A nanobody against a Polaribacter response regulator receiver domain

The starting design is a nanobody that sits across helices and a strand of its target, a response regulator receiver domain-containing protein from Polaribacter. Binding was never measured; all structures and outcomes here are computed predictions.

Target sequence: MLQKKVKILLIENDEMEIFKFKRALSSKFSDFTIIFANNGKEALSILENCFPDIILLDLNMPDINGFDFLTNVKNLSQIKHIPIIVLTTSNNINDIKKCYKLGIAGYLLKSLNDEDYLIKINKIMKYWSVNDFIRK

Starting nanobody: QVQLQESGGGLVQAGGSLRLSCAASGSSISLYDMGWYRQAPGKEREFVAAILTSGGTIYRDSVKGRFTISRDNAKNTVYLQMNSLKPEDTAVYYCAAYEFVYPGITVYWGQGTQVTVSS

Computed backbone of the complex, before any changes:
Amino acid sequence: MLQKKVKILLIENDEMEIFKFKRALSSKFSDFTIIFANNGKEALSILENCFPDIILLDLNMPDINGFDFLTNVKNLSQIKHIPIIVLTTSNNINDIKKCYKLGIAGYLLKSLNDEDYLIKINKIMKYWSVNDFIRK
Amino acid sequence: QVQLQESGGGLVQAGGSLRLSCAASGSSISLYDMGWYRQAPGKEREFVAAILTSGGTIYRDSVKGRFTISRDNAKNTVYLQMNSLKPEDTAVYYCAAYEFVYPGITVYWGQGTQVTVSS
């Protein structure tokens, strides 16, 4: 029974991208709650006391090592089960392979226009809204 | 809780200009990302423009270069300057304020103001 809102941790440092995500959720999805982190260090600090159902990770942040974040989560037994979906502008096959070796649940290219971005976010939210999660 | 009241709509010929105002009460607009949306009859409400707390601005592609969003924190008011208006800009225009309070996002809406652009 999905009576509680799905908790999302978004790891993104660009305020324009954060606003696009806020807009995508607020226009169509009231069954989600969202936590923001501006980098991997902040995200790990949040994860000490808050357990989201899914993590959306932007690898496009020039001063964050998203691969270090993935490695750290994989090594932490209390949170390694949380699905991580990567959102990035990189279509580099080596980045894709590296992320999947680190156990991500999905790798999605960011769209260059807002309409395509909204469609992708809608598809992600629809899929995860019917999932069961490990909670507690 | 912020309350929003739009004004400045009306009838204008194609190529004309209008300036919409969104007066806020109950809270300072400096605390919110602010936006304008519009809804034409029989269509879904669509994003037009936003101004973030940082001052950064975002525009729908179809209005970029024609519309300008701005804010005046001292007057607690957000503006939408609409130039080179086209008949397809005809809609009810809504002001929005975005509040993030863990665990959610709340959007506060104004009542809307009608803009009609005649050919």

Numbering runs sequentially along each chain. The binder's CDR2 loop covers target Glu15, Met16 and Phe19, while CDR3 reaches the target strand from Thr33 to Phe36. Binder Asp33, in CDR1, forms a salt bridge with target Lys22. Every mutation is in the binder, and each mutant is compared with the parent sequence, the best design so far.

What does I58D do in CDR2? It is expected to enhance affinity and is kept. Ile58 lies against target Met16 and Phe19. The aspartate gives up Phe19 but pairs with target Lys20, which may outweigh having the target's acidic Asp114 nearby.

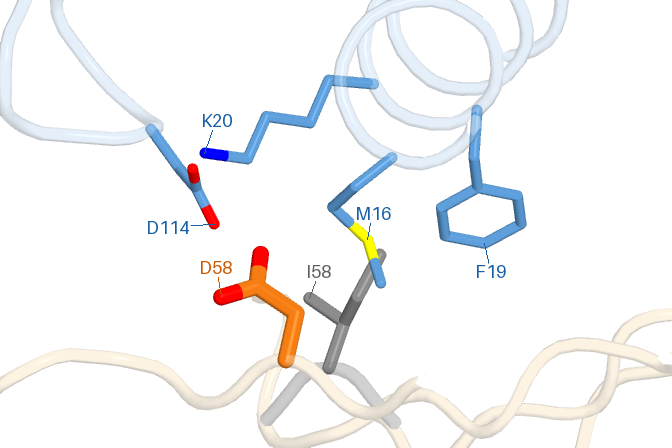
I58D beside target Met16, Phe19, Lys20 and Asp114, with the old side chain gray, the new one orange and target residues blue. Only one of the repeated predictions is pictured each time, with dashes for its possible hydrogen bonds; a bond that most other predictions lack is treated as absent in the text.

How do P103Y and V107Q fare in CDR3? The calculation disfavors them. Tyr103 still meets target Thr33 but loses proline's backbone hydrogen bond to Ile34, a plausible cost. Either residue at 107 only grazes target Ser26.

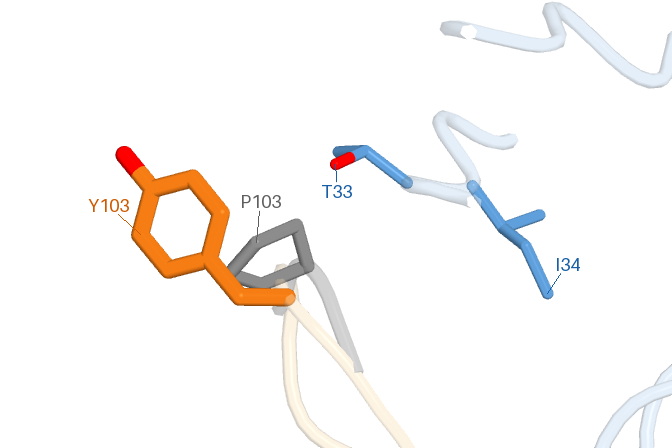
P103Y beside target Thr33 and Ile34.

What about G56N in CDR2 with Y98W in CDR3? This is a predicted gain, and both join the parent sequence. Where glycine only brushes target Met16, Asn56 hydrogen-bonds to target Glu15. Trp98 keeps tyrosine's contacts with target Phe19 and Arg23 and adds a hydrogen bond to Ser26. Either mutation could be responsible.

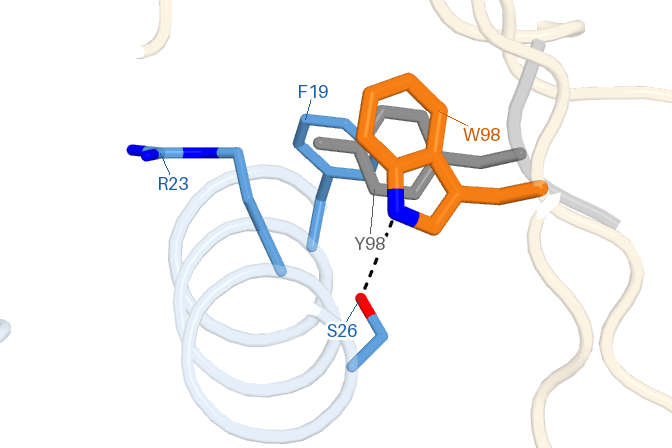
Y98W beside target Phe19, Arg23 and Ser26.

What follows from D58I with F100Y in CDR3? The mutant is less likely to bind, by the model. Ile58 regains target Phe19 but removes the charge favored earlier. Tyr100 stays against target Phe36, trading packing with Lys22 and Ile34 for a hydrogen bond to the Ile34 backbone, perhaps a poor exchange.

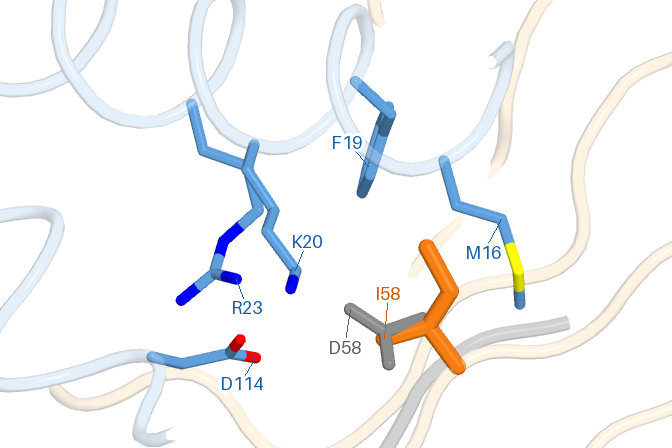
D58I among target Met16, Phe19, Lys20, Arg23 and Asp114.

How does N56V combine with Y102F in CDR3? The result is a predicted loss. Val56 touches target Glu15 but has no side-chain donor to bond with it, and Phe102 sits more loosely than tyrosine on target Ile34 and Ile35.

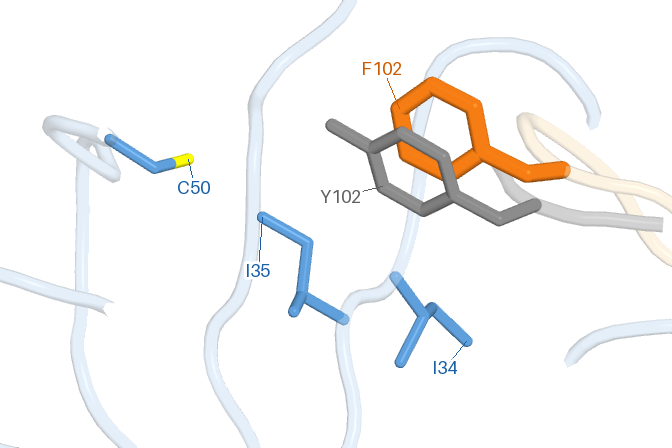
Y102F near target Ile34, Ile35 and Cys50.

What happens with D58F and W98D? They are expected to reduce affinity greatly. The model cannot place this binder reliably, so the new contacts are unknown. Replacing the broad ring over target Phe19 and Arg23 with a small acid may be costly, but position 58 changes too.

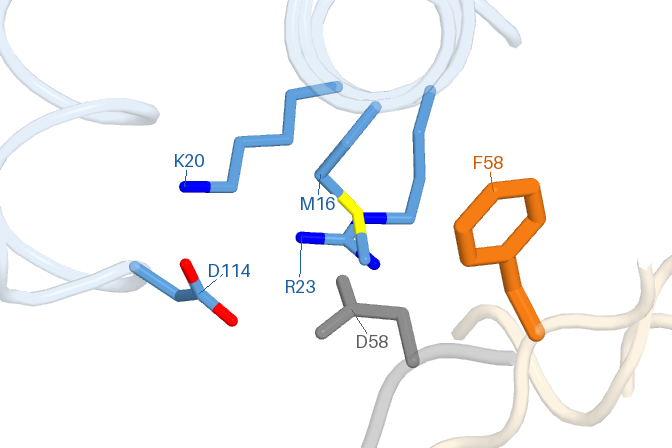
D58F with target Met16, Lys20, Arg23 and Asp114.

What do V101T and V107T do in CDR3? They are disfavored by the calculation. Position 101 has no lasting contact before or after, and 107 stays at the edge of target Ser26, so the contacts offer no explanation.

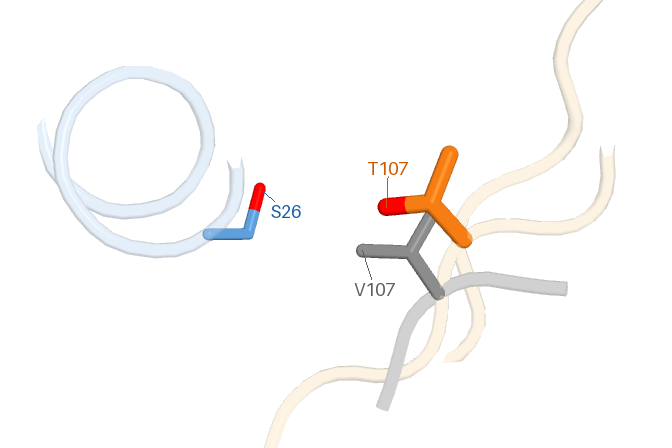
V107T near target Ser26.

How do N56I and P103S fare? They are expected to reduce affinity. Ile56 rests on target Met16 instead of bonding to Glu15. Ser103 makes a backbone hydrogen bond with target Lys5 but abandons Thr33 and Ile34. The new contacts apparently do not repay the old.

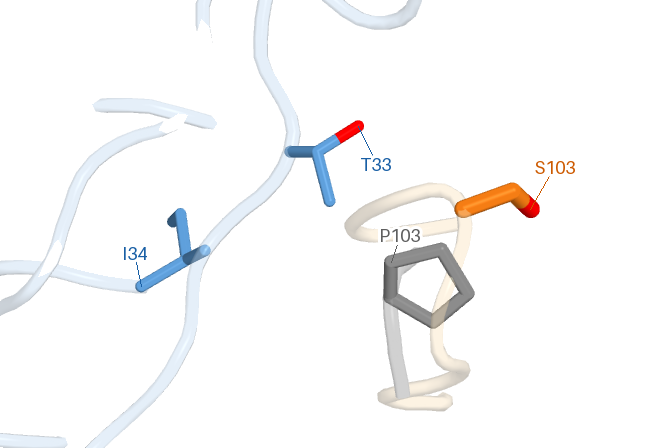
P103S beside target Thr33 and Ile34.

What comes of G104I and T106I in CDR3? The mutant is more likely to bind, by the model, and becomes the parent sequence. Neither old residue has a lasting contact. Ile104 only skims the target strand, and Ile106 just reaches target Phe29.

The binder shifts, however. Its Asp33 pairs with target Lys22 again, framework Tyr37 hydrogen-bonds to the backbone of target Arg23, and framework Arg45 meets target Ser27, while some packing on target Met16, Phe19 and Arg23 goes. The bulkier residues may act by shaping the loop, though their separate roles are unresolved.

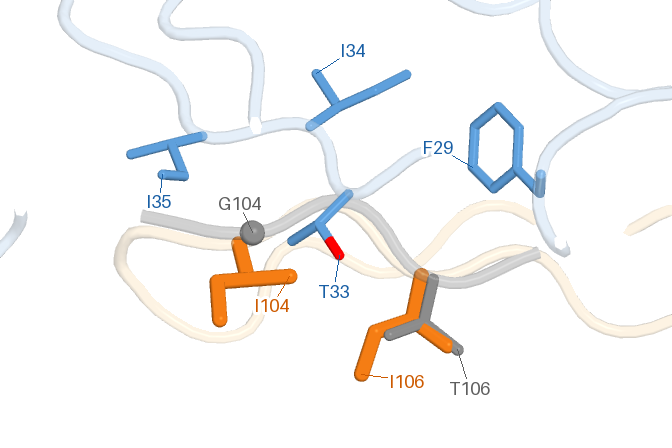
G104I and T106I near target Phe29, Thr33, Ile34 and Ile35, with the old binder laid onto the new pose.

What does L31I do in CDR1? The prediction is essentially unchanged, and Leu31 stays. Neither side chain holds a contact with the target.

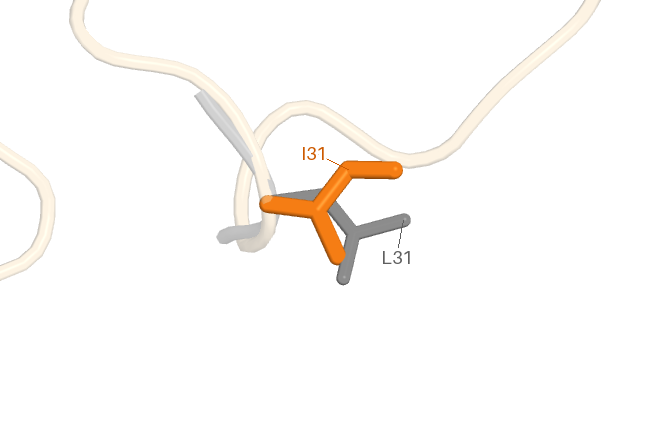
L31I, with no target residue close enough to draw.

What about W98Q with I104R? The pair brings a predicted loss. Gln98 keeps target Phe19 but loses Lys22 and Ser26, while Arg104 approaches target Lys5, which may repel it. The binder moves, and its Asp33, Tyr37 and Arg45 lose their recently gained contacts.

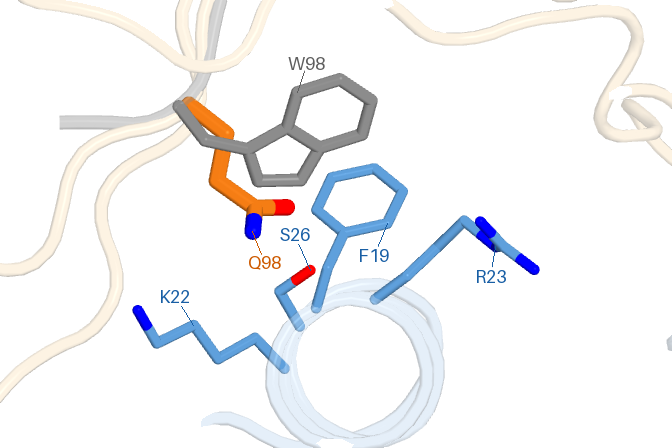
W98Q near target Phe19, Lys22, Arg23 and Ser26, with the old binder laid onto the new pose.

How does S54K in CDR2 combine with P103L? The calculation strongly disfavors this mutant. Despite its opposite charge, Lys54 merely leans on target Glu15, where serine makes a hydrogen bond. Pro103 by now touches target Ile35 and Ile46 and bonds to the Phe36 backbone; leucine bonds to Ile34 instead, suggesting that the loop slips along the strand. Binder Asp33, Tyr37 and Arg45 again lose those contacts.

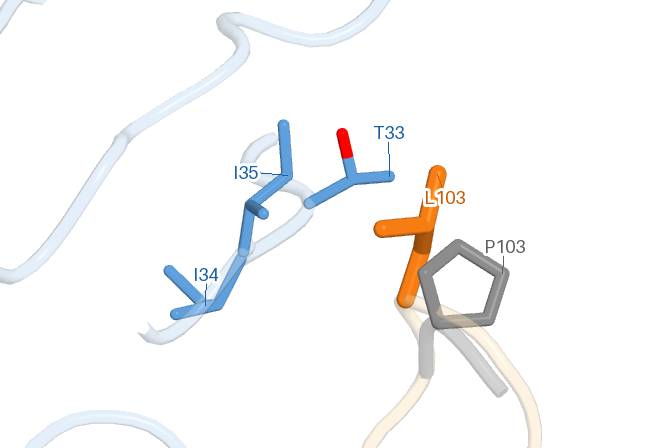
P103L near target Thr33, Ile34 and Ile35, with the old binder laid onto the new pose.

What happens when W98Q accompanies I105Y in CDR3? A large loss is predicted. Ile105 fits against target Lys22, Ile34 and Phe36 and pairs with the Ile34 backbone. Tyrosine, perhaps too bulky there, leaves the strand and lies against target Lys22, Ser26 and Phe29. Gln98 again holds only target Phe19, and the binder shifts.

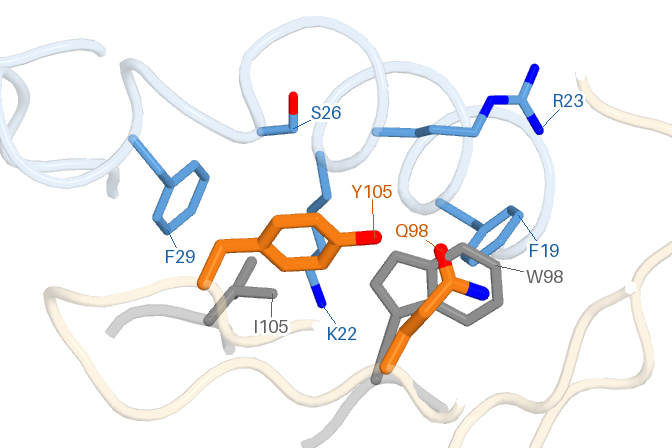
I105Y and W98Q near target Phe19, Lys22, Ser26 and Phe29, with the old binder laid onto the new pose.

How does D58I fare alongside P103G? This mutant is far less likely to bind, by the model. Ile58 gains target Phe19 but forfeits the salt bridge that aspartate now makes with target Arg23. Gly103 lacks proline's packing, and its backbone bond moves from target Phe36 to Ile34 as the binder repositions. Lost charge and added flexibility may both contribute.

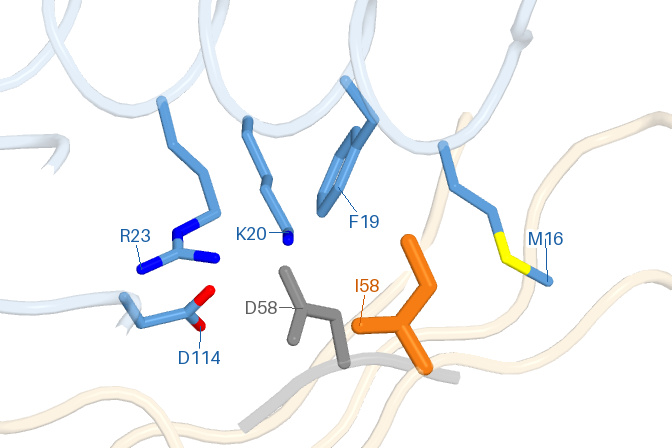
D58I among target Met16, Phe19, Lys20, Arg23 and Asp114.

What do T57H in CDR2 and I106Q bring? They are expected to reduce affinity sharply. Either residue at 57 only brushes target Met16, and Gln106 loses a faint touch on target Phe29. These small differences do not explain so large an effect.

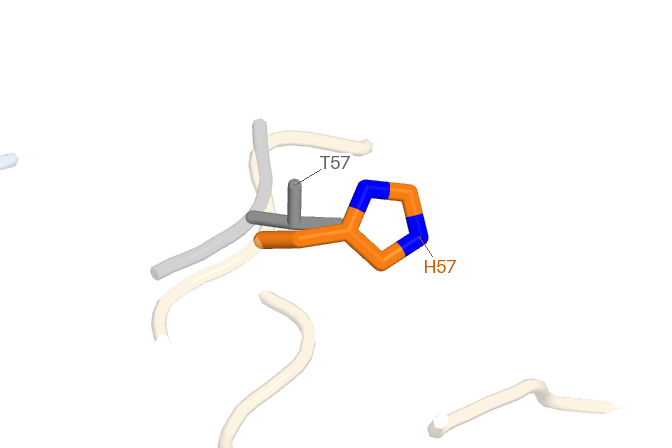
T57H, with no target residue close enough to draw.

What does I105M do alone? It causes a large predicted loss. Methionine keeps the same target partners and backbone bond, although binder Arg45 leaves target Ser27. The contacts explain little; isoleucine's branched shape may suit strand pairing better than a flexible chain.

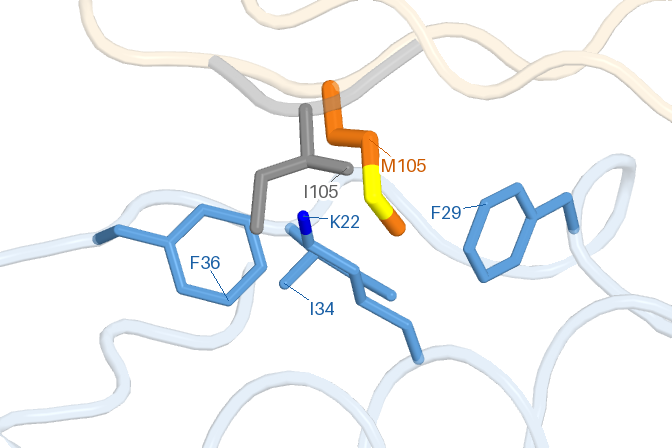
I105M beside target Lys22, Phe29, Ile34 and Phe36.

How do W98Y and I104G fare together? They are strongly disfavored by the calculation. Tyr98 lies on target Phe19 and Arg23 without bonding to Ser26, and Gly104 loses touch with the strand. The binder shifts and sheds framework contacts at Tyr37, Arg45 and Phe47, suggesting that one or both replaced residues support its placement.

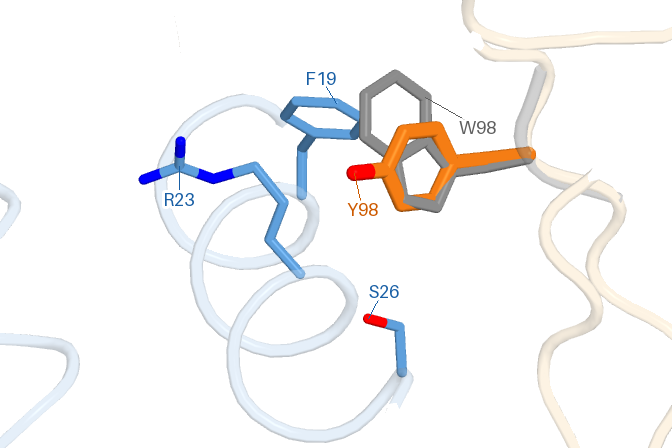
W98Y near target Phe19, Arg23 and Ser26, with the old binder laid onto the new pose.

The best design carries G56N, I58D, Y98W, G104I and T106I. The calculation favors it greatly over the start and models its interface with confidence.

Final nanobody: QVQLQESGGGLVQAGGSLRLSCAASGSSISLYDMGWYRQAPGKEREFVAAILTSGNTDYRDSVKGRFTISRDNAKNTVYLQMNSLKPEDTAVYYCAAWEFVYPIIIVYWGQGTQVTVSS

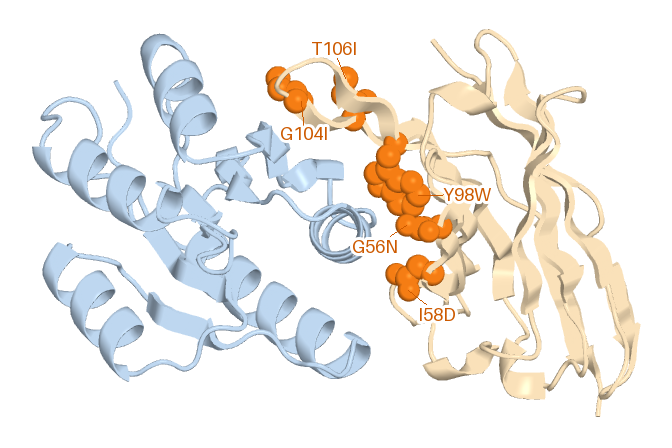
The final complex, with the target pale blue, the binder pale orange and side chains that differ from the start as orange spheres.

The predictions favor a binder that surrounds target Phe19 with nonpolar groups, here Phe47, Ala50, Leu52 and Trp98, whose ring can also hydrogen-bond to target Ser26. Around this core they favor small hydrogen-bond donors at 54 and 56 for target Glu15, and acids at 33 and 58 for target Lys22 and Arg23. Along the target strand, binder Phe100 supplies an aromatic contact, while rigid Pro103 and branched Ile105 combine packing with backbone bonds. Isoleucines at 104 and 106 are favored as a pair despite little direct contact.

The predictions argue against methionine at 105 and, less certainly because those mutations come in pairs, against smaller residues at 98, nonpolar ones at 56 or 58, a positive charge at 104, and replacing Pro103.